The target was a spore coat protein from Anaeromonas.

Target sequence: MDILNRKEMDSQMLHFIDEQLQEELLMQKKYINYSNQLFDSELKDICISGSKKHKENYDSILNYLTAKEGS

Starting nanobody (VHH), numbered sequentially along the chain: QVQLQESGGGLVQAGGSLRLSCAASGNIGLILFAGWYRQAPGKEREFVAGIGLFGSTSYADSVKGRFTISRDNAKNTVYLQMNSLKPEDTAVYYCAVIDLGRGRGPTLKLYWGQGTQVTVSS

Co-folded model of the target and the binder:
Amino acid sequence: MDILNRKEMDSQMLHFIDEQLQEELLMQKKYINYSNQLFDSELKDICISGSKKHKENYDSILNYLTAKEGS
Amino acid sequence: QVQLQESGGGLVQAGGSLRLSCAASGNIGLILFAGWYRQAPGKEREFVAGIGLFGSTSYADSVKGRFTISRDNAKNTVYLQMNSLKPEDTAVYYCAVIDLGRGRGPTLKLYWGQGTQVTVSS
Repeated sequence: MDILNRKEMDSQMLHFIDEQLQEELLMQKKYINYSNQLFDSELKDICISGSKKHKENYDSILNYLTAKEGS
Repeated sequence: QVQLQESGGGLVQAGGSLRLSCAASGNIGLILFAGWYRQAPGKEREFVAGIGLFGSTSYADSVKGRFTISRDNAKNTVYLQMNSLKPEDTAVYYCAVIDLGRGRGPTLKLYWGQGTQVTVSS
């Protein structure tokens, strides 16, 4: 088993990771928009929690992609 | 950490079918990418098929229309359905997974299976 190094990621893997990053951002926005359309506070909270989960995923992936060797 | 176990390889006549499985176990976070690569003797490992978390797929040109990748998130298993097999498909097939680890300081981790032999006879 190997710890992923950015140099080990081929172009196919990178393409999928980039697509995932874009999907996480889209889902953040969708859940916030849904929460803004709802009147029930419990349903709004569920949507906000969903958005937060996607934001956490987005931040984790982005931090990995922007972490650099010596920057 | 994550362990990958491939299965489903073997000897098959040209025109036949095989289904490869790659079962992931261990401390799985979030599998962002799962894919299949293959390596024939004397050649470099090449991409065969990949699938993302939300189901997007990509295929090498040489296998389009014949191979189908899928995943079962409940079983943490990735499949490669291989139809209309040709002798040129003979190779060791490797499963690869990129997992987003849980906890603080998350990292993407790449895992490889040990490989499963696929042999297509004429």

All structures and binding outcomes described here are computational predictions, not assay results.

The first step, L32F with T107S and L110D, was predicted to be highly unfavorable for binding. In the starting binder, Leu32 of CDR1 lay against the target's Ile17, Gln20 and Ile61, and Leu110 of CDR3 against its Leu4, Glu8 and Met13. Binder Thr107 had no steady partner. The variant could not be placed reliably. A carboxylate beside Glu8 may have been costly, but the replacements could not be separated. The starting design remained the current lead.

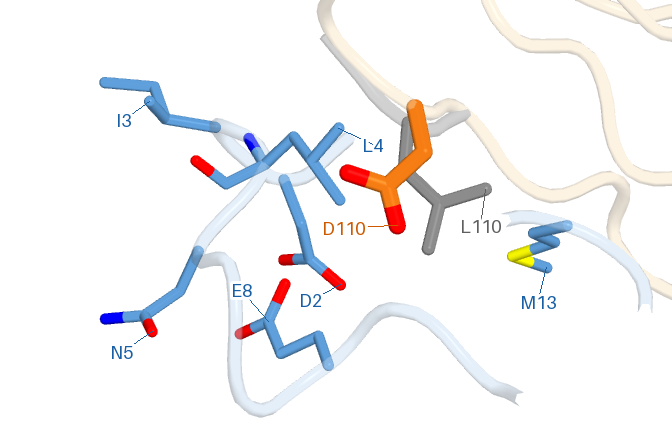
L110D laid onto the earlier pose near target Leu4, Glu8 and Met13, with the old side chain gray, the new one orange and target residues blue. In every panel, a dashed line is a polar contact in that particular model; the text counts only contacts that most of the models share.

Modelling suggested that L100V with P106T might make the binder less potent at binding than the current lead. Both original CDR3 residues had rested on the target's Ser60, and no dependable pose emerged without them. Valine has a shorter reach than leucine, and threonine lacks proline's backbone restraint, so either could have loosened the loop.

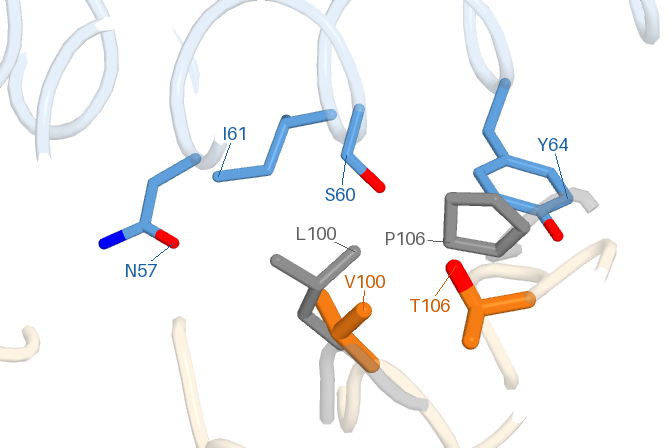
P106T and L100V, with target Asn57, Ser60, Ile61 and Tyr64.

After L108V, the binder's predicted affinity was about level with the current lead's. Leu108 in CDR3 had touched the target's Leu4 and Tyr64. Valine kept Tyr64 and exchanged Leu4 for Ile61, while binder Leu110 also lost Leu4. This looked like an even trade of hydrophobic contacts, and it was not kept.

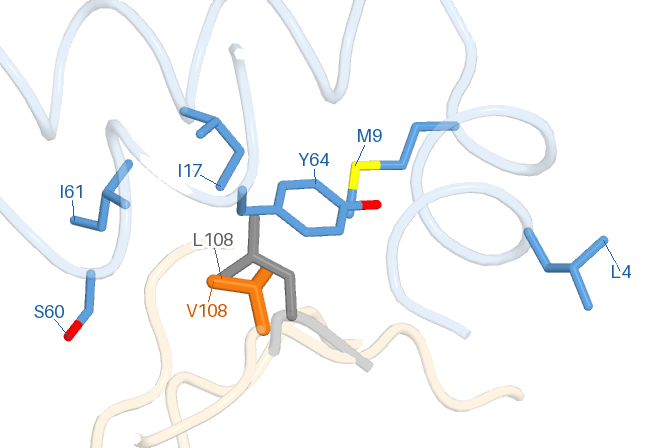
L108V among target Leu4, Ile61 and Tyr64.

With F33W, L100P and L110I on the binder, computed binding fell far below the current lead's. Phe33 in CDR1 had covered the target's Met13 and Phe16, with binder Leu110 also on Met13 and Leu100 on target Ser60. No convincing complex was found. A larger ring, a constrained backbone and a β-branched side chain could each have spoiled the fit.

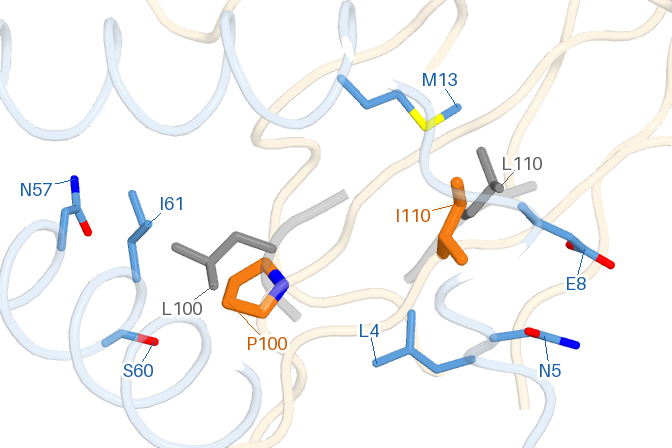
L110I and L100P, with target Leu4, Glu8, Met13 and Ser60.

F54S reinforced the modelled interaction, and the variant became the current lead. Phe54 in CDR2 had leaned on the target's Glu23, whereas serine only grazed its Glu19 and Gln20. Elsewhere, binder Leu108 picked up target Ile61. A small hydroxyl side chain probably suited this acidic, polar patch better than a phenyl ring did.

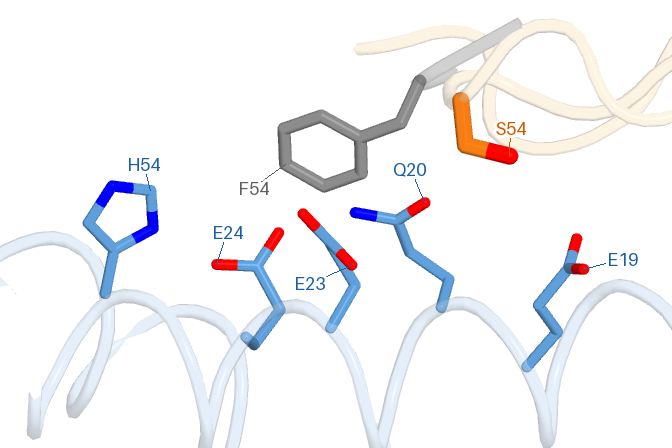
F54S beside target Glu19, Gln20 and Glu23.

The pair L32F and I51F was computed to be very unfavorable for binding. Binder Leu32 had been seated on the target's Ile17, Gln20 and Ile61, while Ile51 in CDR2 just brushed target Phe16. Two added rings may have been too much bulk, although there was no trustworthy pose in which to check that.

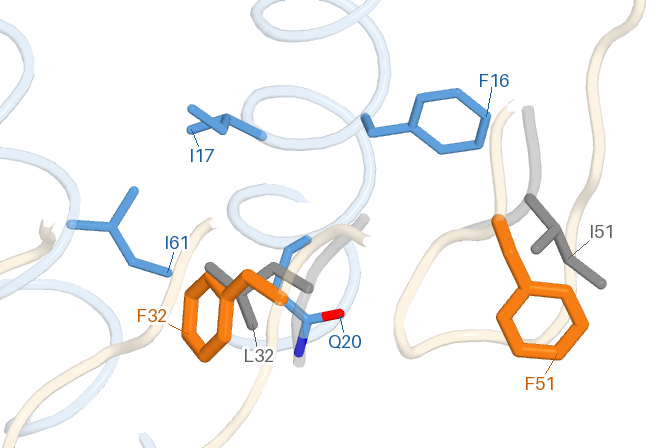
L32F and I51F, with target Phe16, Ile17, Gln20 and Ile61.

L53N with S58M, both in CDR2, was predicted to make the binder more potent than the current lead, and both were carried forward. Asn53 hydrogen-bonded to the target's Gln20, which leucine had merely lain against. Met58 gave up serine's hydrogen bond to target Gln12 but stretched across Gln12, His15 and Phe16. Binder Leu32 lost target Ile61, and binder Ile98 lost target Met9. The amide pairing, the broader packing or both presumably outweighed those losses.

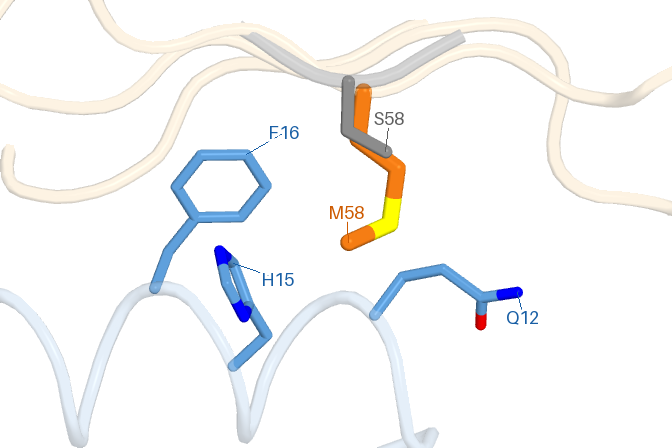
S58M against target Gln12, His15 and Phe16.

After L30I, N53L and M58Y, the binder showed a large loss in predicted affinity and had no well-defined pose. Its Leu30, in CDR1, had only skimmed the target's Gln20, Glu24 and Asn57. Restoring leucine at binder position 53 removed the amide that bonded to Gln20, and a rigid tyrosine may have followed the target helix less easily than Met58 had.

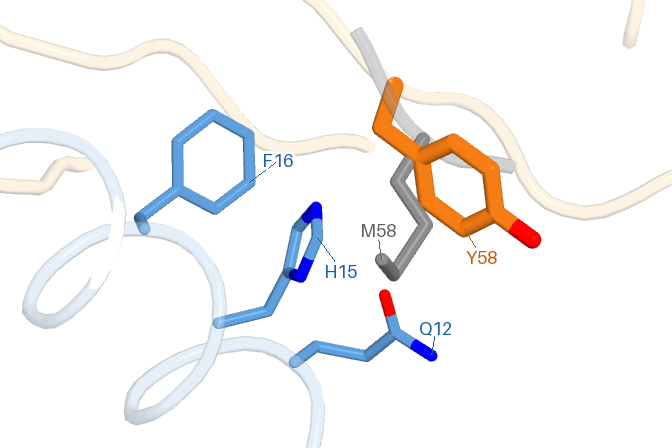
M58Y, with target Gln12, His15 and Phe16.

With L32F, T107S and L110D tried again, now on the current lead, predicted binding went down. The binder shifted, and its Phe32 added target Phe16 and Ile61, while its Ser107 scarcely reached target Ser60. Asp110 left the leucine's site for a salt bridge with target Lys68 and hydrogen bonds to Tyr64 and the Ile3 backbone, but came close to the like-charged Asp2. Binder Phe33 and Tyr37 moved toward the target's N-terminus, losing Met13 and Asp10 respectively. The new contacts apparently did not repay those losses.

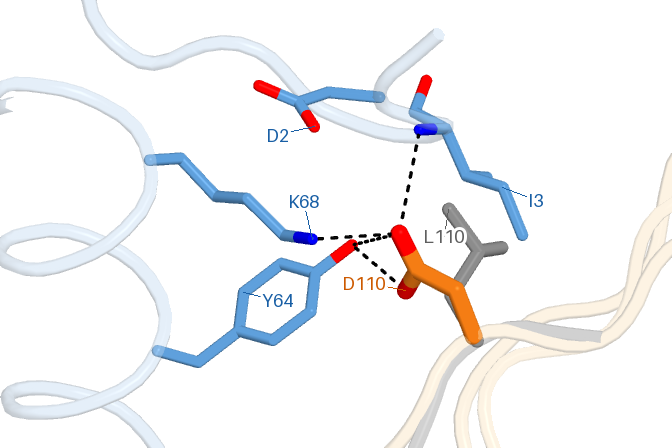
L110D, with the old binder laid onto the new pose, near target Asp2, Ile3, Tyr64 and Lys68.

Owing to S56P, L100K and L108P, the modelled interaction was severely undermined. In the current lead, Ser56 of CDR2 hydrogen-bonded to target Glu19, and Leu100 lay on target Asn57 and Ile61. Binder Leu108 sat among the target's Leu4, Ile17, Ile61 and Tyr64, with a main-chain hydrogen bond to Leu4. The variant gave no reliable complex. Proline offers neither a hydroxyl nor a backbone NH, and lysine would bring charge toward Ile61, so all three were suspect.

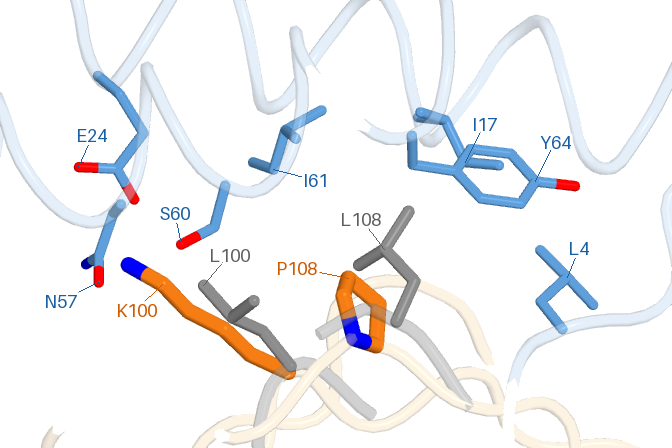
L108P and L100K laid onto the earlier pose, with target Leu4, Asn57, Ile61 and Tyr64.

The combination of G52S, I98R and L108I was strongly unfavorable for predicted binding. Binder Gly52 in CDR2 had lightly touched the target's Phe16 and Glu19, and Ile98 in CDR3 had rested on its Met13 and Ile17, sharing Ile17 with binder Leu108. Arginine seemed a poor match for that hydrophobic surface, but with three changes and an uncertain pose the cause stayed open.

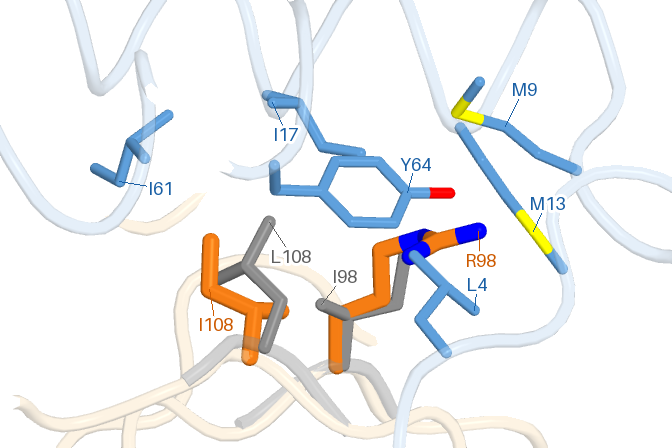
L108I and I98R laid onto the earlier pose, with target Met13, Ile17, Ile61 and Tyr64.

L32F alone was expected to leave the binder far less potent than the current lead. Leucine had contacted the target's Ile17 and Gln20. The ring kept Gln20 but traded Ile17 for Ile61, and binder Leu110 lost target Glu8. These modest differences did not explain so large a drop.

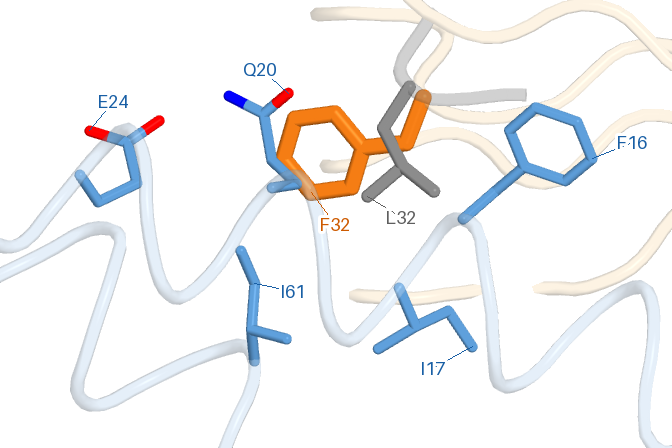
L32F among target Ile17, Gln20 and Ile61.

After F33Y, S56W and L100Q, computed affinity dropped steeply, and the binder's placement was unresolved. Tyrosine added a hydroxyl to the ring that had covered target Met13 and Phe16, tryptophan removed the hydroxyl available to target Glu19, and glutamine put an amide where leucine had met target Ile61. Any of these could have been a mismatch.

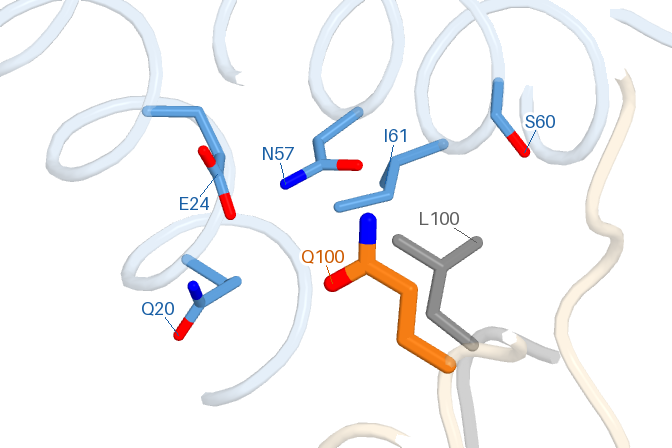
L100Q, with target Asn57, Ser60 and Ile61.

With R102T on the binder, predicted binding was essentially flat. Neither arginine nor threonine at this CDR3 position made a lasting contact with the target, which probably explained why losing the charge mattered so little. The current lead kept Arg102.

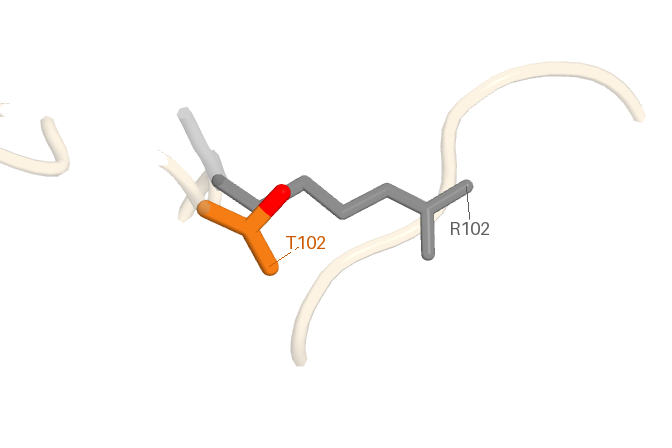
R102T, with no target residue near enough to be drawn.

L32F together with G105D weakened the computed interaction. Phe32 met the same target residues as leucine, Ile17 and Gln20, and CDR3 position 105 stayed unengaged as either glycine or aspartate. Binder Asn53 lost its hydrogen bond to Gln20, which may have contributed, but the contacts offered little other explanation.

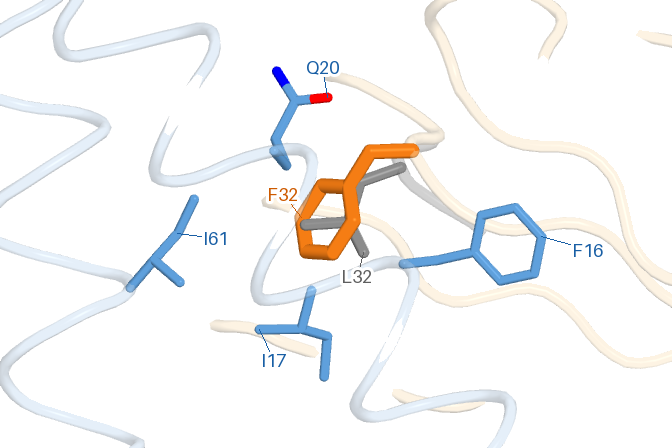
L32F beside target Phe16, Ile17, Gln20 and Ile61.

The next step, M58I with L108A, was predicted to be unfavorable for binding. Ile58 held the target's His15 and Phe16 but no longer reached Gln12. Ala108 kept only target Tyr64, giving up Leu4, Ile17, Ile61 and the main-chain hydrogen bond. Binder Leu32 regained Ile61, but the two shorter side chains probably left too much surface uncovered.

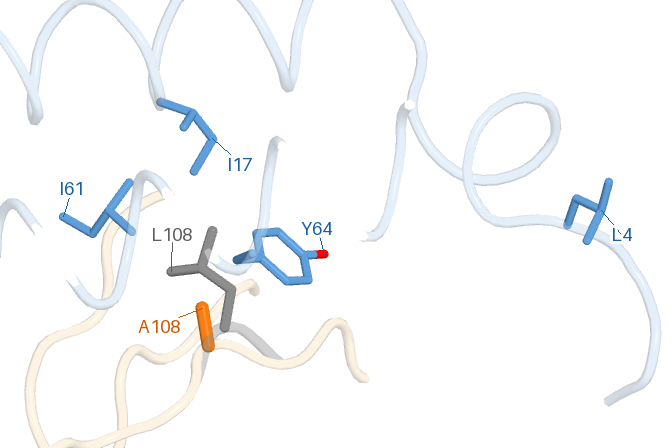
L108A, with target Leu4, Ile17, Ile61 and Tyr64.

L108V with L110D was expected to leave the binder about as potent as the current lead, and was not adopted. In a shifted pose, Val108 lay on the target's Ser60, Ile61 and Tyr64, and Asp110 exchanged the leucine's packing for a salt bridge with target Lys68. Binder Leu32 gained Ile61 and binder Ile98 gained Tyr64. These gains seemed to offset what was lost around target Leu4 and Met13.

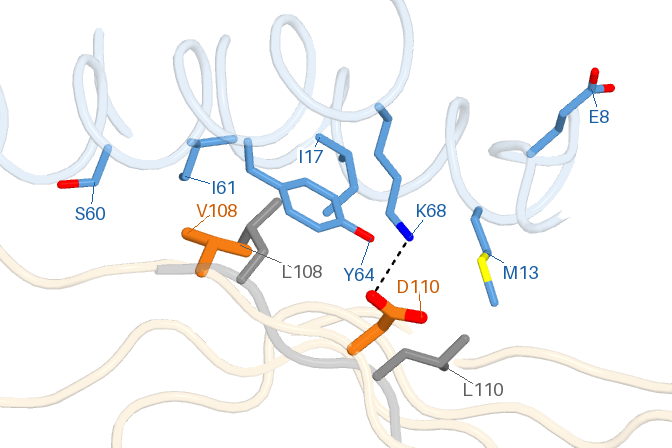
L108V and L110D, with target Met13, Ser60, Ile61, Tyr64 and Lys68.

After L32F, L100M and L108V, the binder showed a gain in predicted affinity and became the current lead. Phe32 reached target Ile61 while keeping Ile17 and Gln20, and Met100 retained the leucine's partners, Asn57 and Ile61. Val108 left target Leu4 and Ile17 to sit on Ser60, Ile61 and Tyr64.

Binder Asn53 lost its bond to Gln20, but more of CDR3 engaged. Its Arg104 formed a salt bridge with target Glu56, and the backbones of its Gly103 and Gly105 hydrogen-bonded to target Lys53 and Glu56 respectively. Since L32F alone had been very damaging, and L108V neutral in the starting design, the benefit probably depended on Met100 or on the combination.

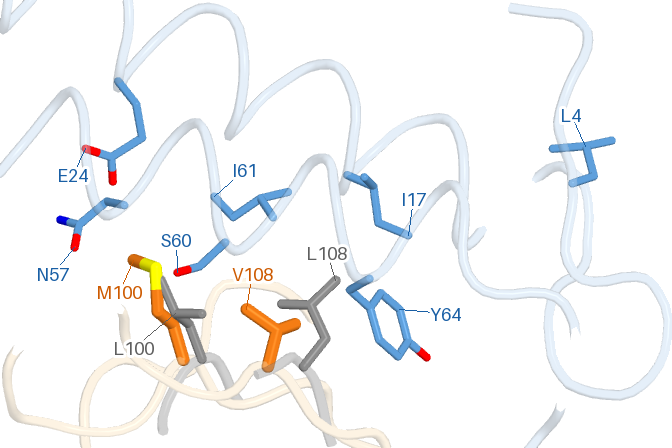
L108V and L100M, with target Asn57, Ser60, Ile61 and Tyr64.

With F32L and G52E on the binder, computed binding was sharply down, and no credible pose remained. The first replacement removed the ring from the target's Ile17, Gln20 and Ile61. The second put a carboxylate where glycine had lain close to target Phe16 and Glu19. Earlier leads had tolerated Leu32, so crowding or repulsion from Glu52 seemed likelier, though it was not tested alone.

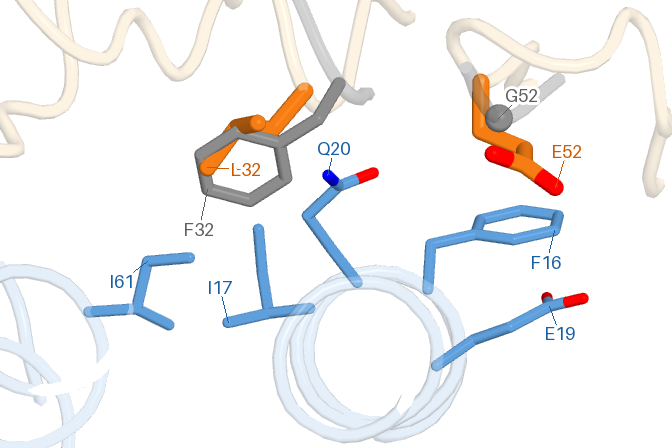
F32L and G52E, with target Phe16, Ile17, Glu19, Gln20 and Ile61.

The best design overall therefore carried L32F, L53N, F54S, S58M, L100M and L108V. It had a confidently modelled interface and was predicted to bind far better than the starting nanobody.

Final sequence: QVQLQESGGGLVQAGGSLRLSCAASGNIGLIFFAGWYRQAPGKEREFVAGIGNSGSTMYADSVKGRFTISRDNAKNTVYLQMNSLKPEDTAVYYCAVIDMGRGRGPTVKLYWGQGTQVTVSS

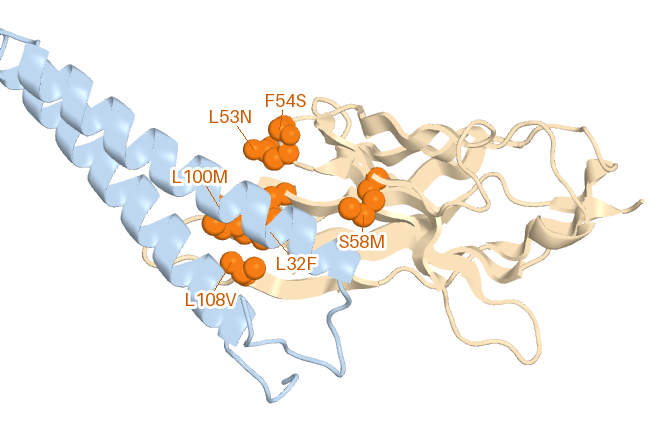
The whole final complex, with the target pale blue, the binder pale orange and the side chains that differ from the start as orange spheres.

The predictions favored a binder that covered the target's helical surface at Met13, Phe16, Ile17, Ile61 and Tyr64 with hydrophobic side chains. Binder Phe33, Ile98 and Leu110 gathered around Met13 with framework Trp112 and Tyr37, which also hydrogen-bonded to target Asp10. A long, flexible Met58 suited the target's Gln12, His15 and Phe16. Leucine or methionine served at binder position 100, and leucine or valine at 108, while Phe32 was favored only alongside Met100 and Val108.

Around that core, polar partners were preferred: binder Ser54 and Ser56 for target Glu19, and binder Arg104 with its neighboring backbone for target Glu56 and Lys53. Binder Asn53 was retained, although its hydrogen bond proved dispensable.

The predictions argued against phenylalanine at binder position 54, and against introducing Phe32 alone. More tentatively, because these changes came in groups, they disfavored larger residues at 33 and 52, charged or polar ones at 98 and 100, new prolines at contact positions, and alanine at 108. Aspartate at 110 at best broke even, in a shifted pose.